# Side-chain recognition between a minibinder and an EthD domain

The target was a bacterial EthD domain-containing protein.

Target sequence: MLKFMVVVYRRADLTPEQFRRHFEQVHGPLAKKLPGLRRYVQNYVGADSSRESPGWDAIVELYFDDRAAMEAAWESAEGAASDADLPEFADMARTTWSVVEEVGVLP

Starting minibinder: SAEHERLLETIRVFLERFKRTAKKAESPEEKELVLEIAGKLFGGMFKMAEEMGVPEDKIRIAKEEYEAFARAN

Predicted starting complex, target first:
Amino acid sequence: MLKFMVVVYRRADLTPEQFRRHFEQVHGPLAKKLPGLRRYVQNYVGADSSRESPGWDAIVELYFDDRAAMEAAWESAEGAASDADLPEFADMARTTWSVVEEVGVLP
Amino acid sequence: SAEHERLLETIRVFLERFKRTAKKAESPEEKELVLEIAGKLFGGMFKMAEEMGVPEDKIRIAKEEYEAFARAN
Repeated sequence: MLKFMVVVYRRADLTPEQFRRHFEQVHGPLAKKLPGLRRYVQNYVGADSSRESPGWDAIVELYFDDRAAMEAAWESAEGAASDADLPEFADMARTTWSVVEEVGVLP
Repeated sequence: SAEHERLLETIRVFLERFKRTAKKAESPEEKELVLEIAGKLFGGMFKMAEEMGVPEDKIRIAKEEYEAFARAN
């Protein structure tokens, strides 16, 4: 199983509520249609008494069977629609992504 | 700036995806849809690059690559 993560920064002209509403209600339905997608999780910044903001606004986890499945998802019509929706809520100059390697230190 | 370079890299990564998506399109209608989506996405990203002050010569190079893709499809 292959894991892909996106560190999402909110567009400066959106409030956190506007960002979350679009991401959850518009982008989420588009992204879950990606072919071969096994799991999709949107992690939003929660309350933290130690500081107001970590700088980013959400971290997304996507799971595929392998690299070929992931690449096919990006190169599909659903992938095109999902990519084109990102600028509606994400700062495209700061948002970044990568395949990640999970290491279970505590099973 | 680092943000300028990240946006330009994002434009390149997305353009490569759209080239492959257009190549895989199974009908003229599907290809037309992919090209329409690309036009909106890249138009918006070029406008963002201009508003952020990305150097005009770098934006022009990226636009030329997009336009070559659009002409080829």

All structures were predicted, and each effect came from comparing computed assessments of the interface, not from measurement.

## The target's helical face

In round 1, R17→V and K24→I, both on the binder's first helix, were predicted to diminish binding greatly. In the parent, here the starting design, R17 lay against target W74 and formed a salt bridge with D83, while K24 paired with target E75. Aliphatic side chains can make neither ion pair, which may explain why the variant could not be placed reliably.

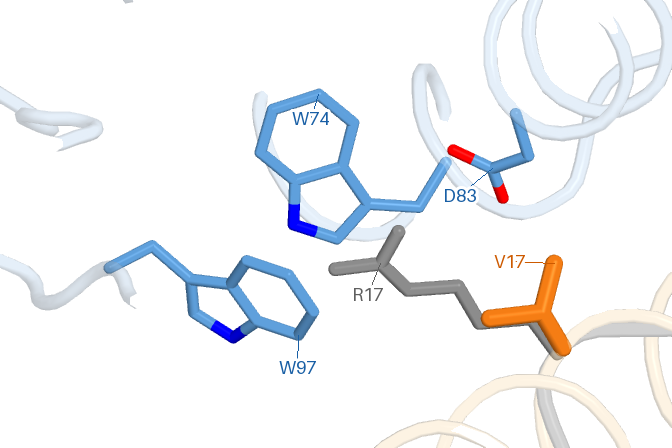
R17→V, overlaid on the parent's pose near target W74, D83 and W97, with the old side chain gray, the new one orange and target residues blue. The close-ups each come from a single predicted structure, whose polar contacts are dashed; the description keeps to bonds found in a majority of the models.

Round 2 made L41→V on the second helix, and predicted affinity decreased sharply. Leucine had spanned target A84 and P87, whereas valine reached only A84. Binder F14 also lost target L86, and binder T21 lost S76, suggesting that shortening one side chain loosened the fit more widely.

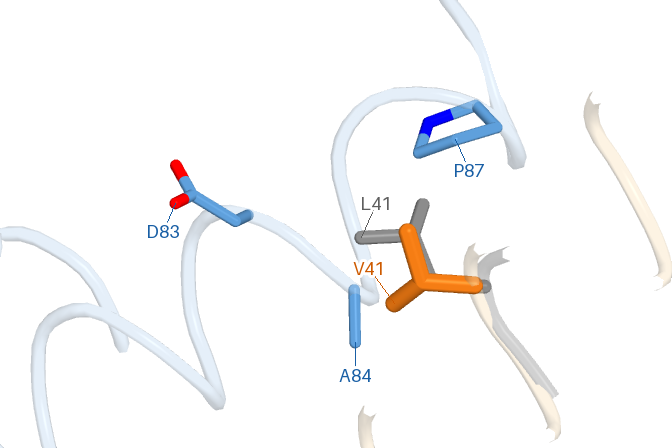
L41→V beside target D83, A84 and P87.

With T21→Y and K24→R in round 3, predicted binding was severely reduced. On the first helix, T21 had nestled against target E75 and S76 and hydrogen-bonded to the E75 backbone. Arginine preserved the charge at 24, so tyrosine's bulk was a plausible cause, but no dependable model of the complex emerged to support this.

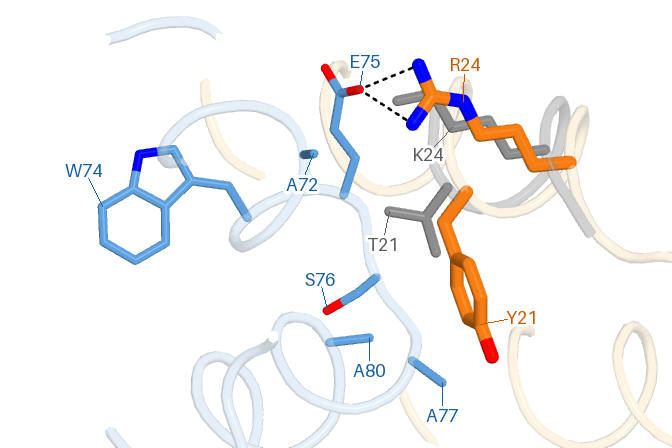
T21→Y and K24→R near target A72, E75 and S76.

Round 4 combined F14→T with T21→R, and predicted affinity was far lower. The ring of F14, midway along the first helix, had covered target D83, L86 and M92. The variant's placement was uncertain, and either the loss of that aromatic surface or crowding at 21 could have been responsible.

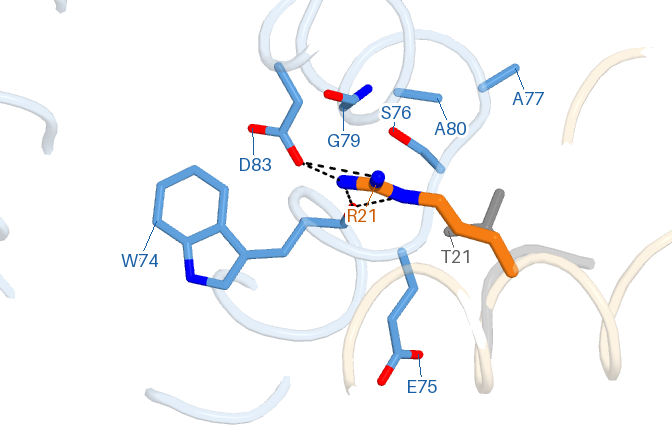
T21→R near target W74, E75, A80 and D83.

## The loop around M92 and the helices beside it

The first-helix mutations of round 5, L7→A and R20→L, gave a design predicted to bind much more weakly. L7 had rested on target M92 and A93, but alanine made no consistent contact. L20 still touched target E75 without arginine's salt bridge, and binder E3 no longer lay against target R94. Both packing and charge pairing may have mattered.

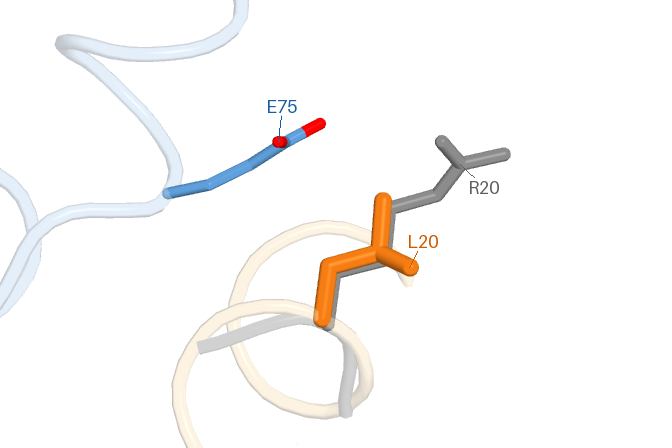
R20→L beside target E75.

Round 6 paired L7→A with M52→R on the second helix, and predicted affinity decreased. A7 touched target A93 but fell short of M92. R52 kept methionine's contact with target A93 and added a salt bridge to D91. One reading is that the new ion pair could not make up for the missing leucine.

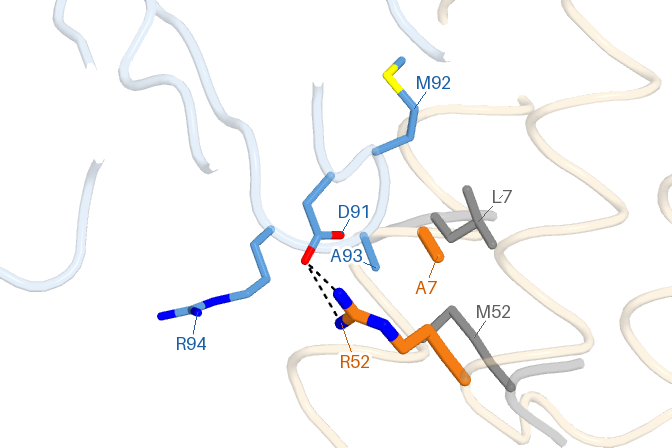
L7→A and M52→R at target D91, M92, A93 and R94.

In round 7, L7→M and L41→Y were predicted to diminish binding markedly. M7 retained target M92 and A93, and Y41 added target D83 to A84 and P87. The second helix gained further contacts, yet binder E3, R6 and T10 lost their packing against target R94, A93 and W97, respectively. The larger ring may have shifted the binder at the first helix's expense.

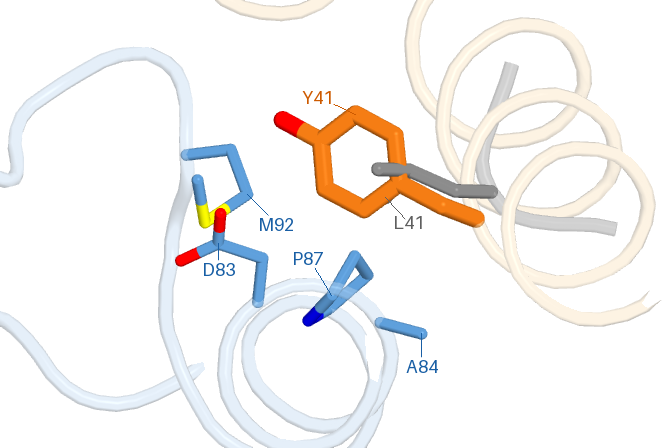
L41→Y among target D83, A84, P87 and M92.

## From the T96 strand to the E75 edge

Round 8 introduced R6→H alone on the first helix, which was predicted to boost binding. Histidine kept arginine's contacts with target A93 and R94, reached T96 and formed a hydrogen bond to the T95 backbone, although binder T10 lost target W97. The compact ring probably suited the backbone at the start of this strand, and removing a positive charge beside target R94 may also have helped. This variant became the parent.

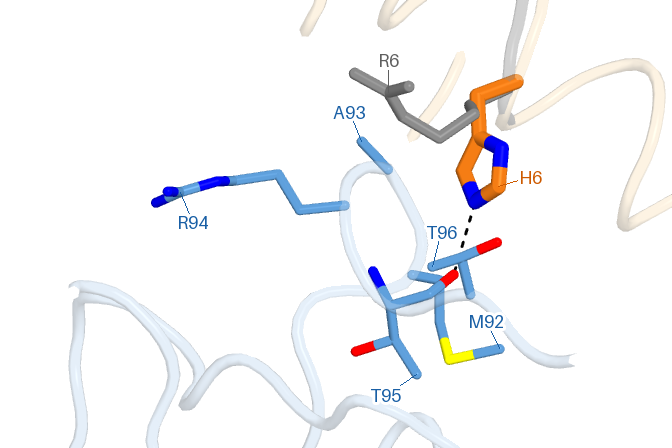
R6→H beside target A93, R94, T95 and T96.

When round 9 applied H6→R together with K24→R, predicted binding was reduced. R6 gave up target T96 and the T95 hydrogen bond, while R24 kept the salt bridge to target E75 and leaned on A72. In light of round 8, the loss of histidine was the likelier cause.

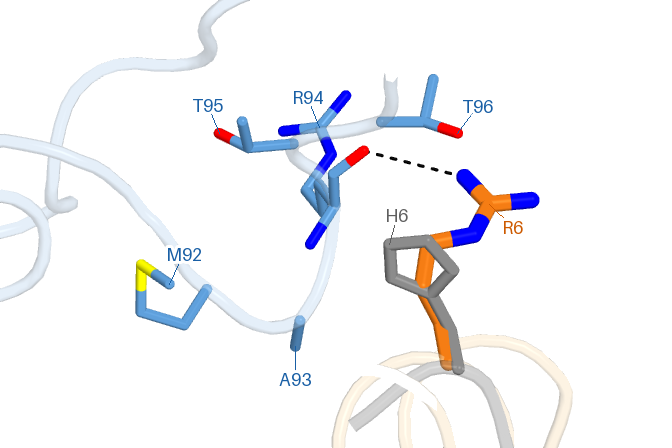
H6→R along the target segment from M92 to T96.

Round 10 tried K24→N and, on the second helix, M48→L, leaving predicted binding essentially unchanged. Asparagine let go of target E75, and leucine only grazed target M92, which binder M45 now contacted. The salt bridge from 24 thus appeared dispensable in this setting. Neither mutation was kept.

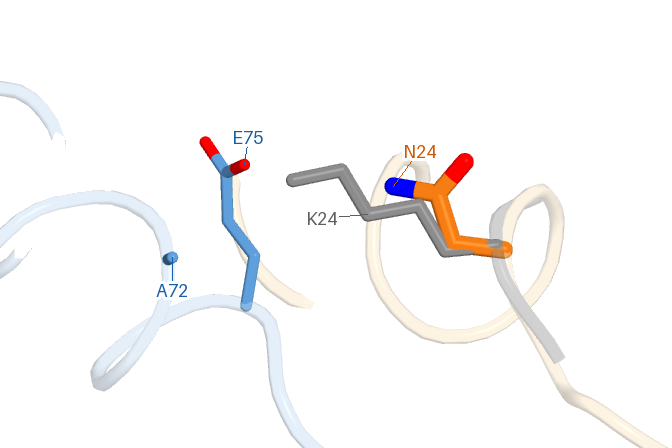
K24→N near target A72 and E75.

## The acidic residues D91, D83 and E75

Predicted affinity increased in round 11 with V13→G and M52→K. On the first helix, V13 had merely brushed target W97, so glycine sacrificed little contact. K52 stayed against target A93 and formed a salt bridge with D91, while binder E3 gained one with target R94 and binder T10 recovered W97. Charge pairing at D91 was a reasonable explanation, though lysine was not tested alone. Both mutations passed into the new parent.

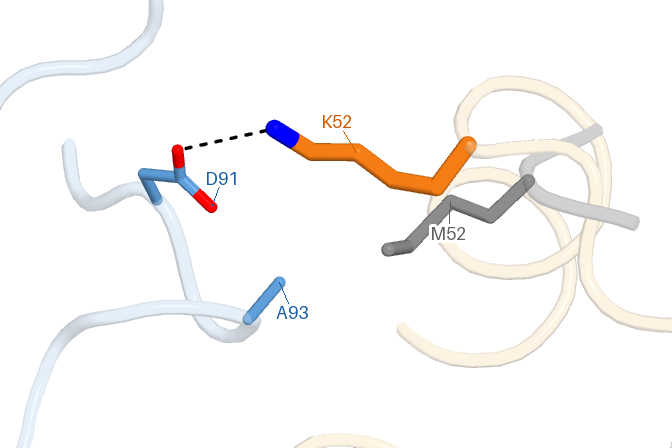
M52→K beside target D91 and A93.

The round 12 variant, carrying H6→R and T21→R, was predicted to bind far more weakly. R6 traded the hydrogen bond to target T95 for bonds to T96 and the A93 backbone. R21 bonded to the backbone of target W74 instead of E75 and paired with D83. These plentiful contacts did not readily explain so large a decline.

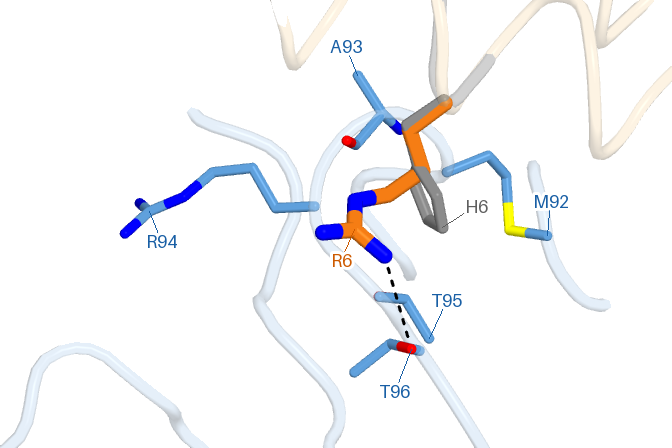
H6→R near target A93, R94, T95 and T96.

For R17→E and R20→M in round 13, predicted affinity was much lower. The parent's arginines had paired with target D83 and E75, and the variant had no trustworthy bound arrangement. Methionine cannot form a salt bridge, and glutamate at 17 would be expected to repel the target's aspartate.

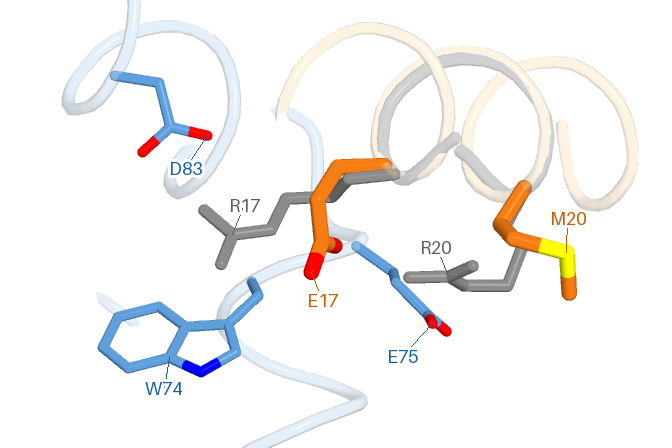
R17→E and R20→M, overlaid on the parent's pose near target W74, E75 and D83.

## The alanine patch around A80

Round 14 made the single first-helix mutation F18→Y, and predicted affinity decreased. Tyrosine remained on target A80 and added a hydrogen bond to its backbone, while binder L41 lost target D83. The new bond may not have repaid the cost of fitting in a hydroxyl group and stripping away its water.

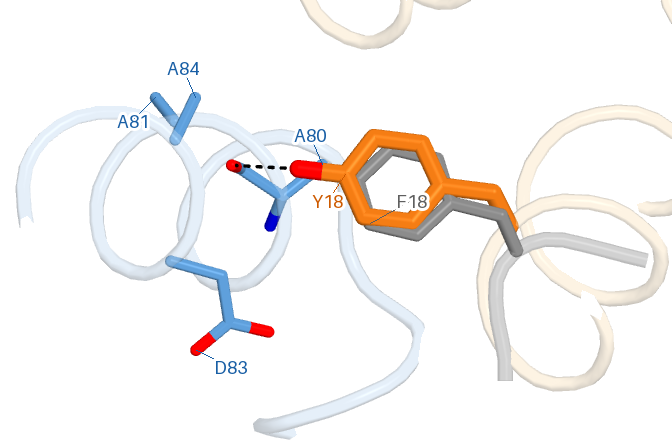
F18→Y against target A80, A81, D83 and A84.

In round 15, G13→V and I37→D produced a design predicted to bind more tightly. Valine restored a glancing contact with target W97. On the second helix, D37 touched target A84 as well as isoleucine's partners, A80 and A81. Binder F14, F18 and E30 gained target L86, D83 and A77, respectively, while a few second-helix contacts with target A84 and P87 lapsed. Aspartate made no salt bridge, so a subtle reseating, or a firmer helix without glycine, may have contributed. The pair was carried forward as the parent.

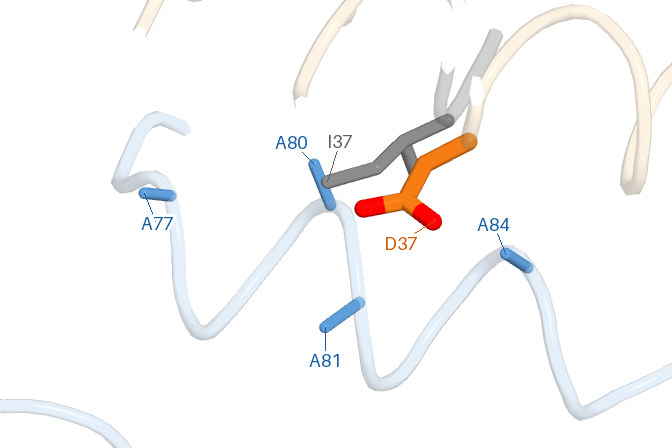
I37→D over target A77, A80, A81 and A84.

Predicted binding was reduced by F18→H and T21→H in round 16. H18 only skimmed target A80 and D83, where phenylalanine had sat closely, and binder E30 and V34 lost target A77 and A80. H21 preserved the hydrogen bond to the target's E75 backbone, so thinner packing over the alanines seemed the likelier explanation.

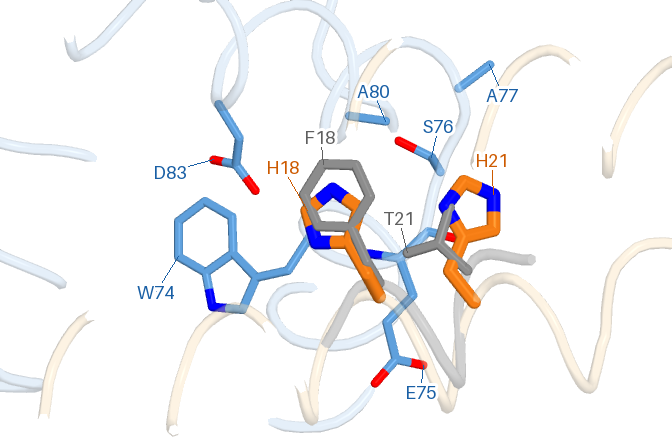
F18→H and T21→H near target E75, S76, A80 and D83.

## The surface from D83 to R94

Round 17 brought F14→P and R17→E together, and predicted affinity decreased steeply. In the parent, F14 had contacted target D83, L86, M92 and W97, beside the salt bridge from binder R17. No convincing complex was obtained. Proline removed the ring and probably disturbed the helix, while glutamate reversed the charge facing target D83.

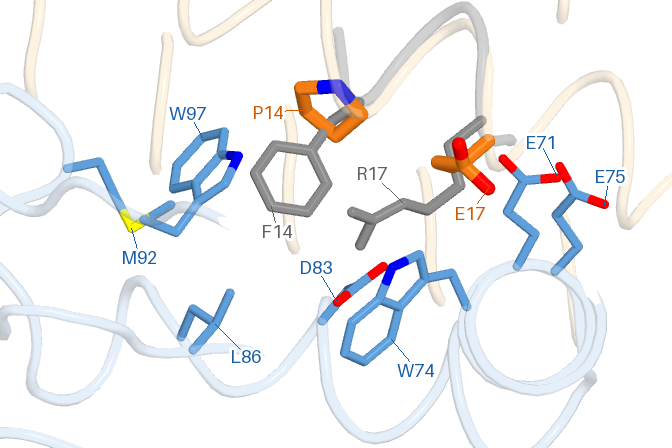
F14→P and R17→E, overlaid on the parent's pose near target W74, D83, L86, M92 and W97.

After E3→L and M48→Q in round 18, predicted binding was about the same. Near the start of the first helix, L3 lost the salt bridge to target R94 but lay against both A93 and R94. Q48 exchanged contacts with target R11 and D91 for hydrogen bonds to the A90 and M92 backbones, and binder F14 lost M92. Gains and losses may have balanced, and the parent was retained.

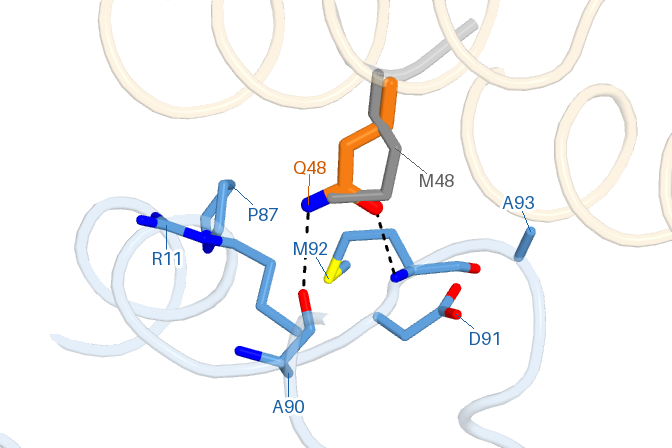
M48→Q near target R11, A90, D91 and M92.

## What the target wants from a binder

The best design came from round 15. It differed from the start by R6→H, I37→D and M52→K, had a confidently modelled interface and was predicted to bind far more tightly.

Its sequence: SAEHEHLLETIRVFLERFKRTAKKAESPEEKELVLEDAGKLFGGMFKMAEEKGVPEDKIRIAKEEYEAFARAN

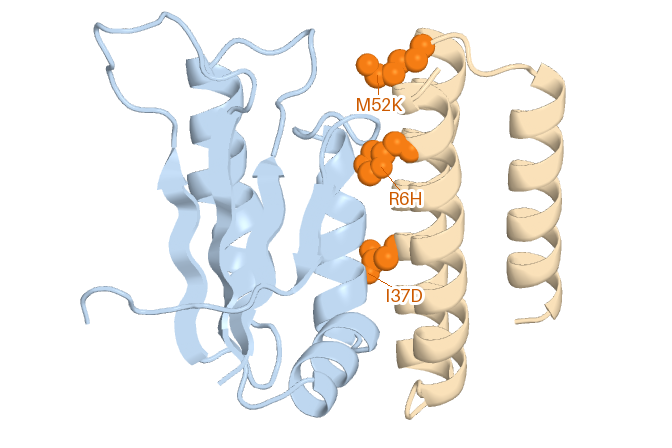
The whole final complex, with the target pale blue, the binder pale orange and side chains that differ from the start as orange spheres.

The predictions favored a closely fitted nonpolar center: binder L7 against target M92 and A93, F14 between target L86, M92 and W97, F18 over target A80, and L41 reaching target P87. Single mutations supported phenylalanine over tyrosine at 18 and leucine over valine at 41, whereas the evidence for 7 and 14 came from pairs.

Around that center, they favored compact side chains that bond to the target's backbone, with binder H6 at T95 the clearest case and binder T21 at E75 a probable one. They also favored positive charges on binder R17, R20 and K52, opposite target D83, E75 and D91. Binder D37 was favored in company with V13, and positions 3, 13, 24 and 48 tolerated some substitution.

The changes to avoid, mostly judged from paired mutations, were shrinking binder position 7, removing the ring at 14, enlarging 21, making 18 more polar, altering the size of 41, and removing or reversing the charge at 17 and 20. Extra hydrogen bonds or salt bridges alone did not ensure higher predicted affinity.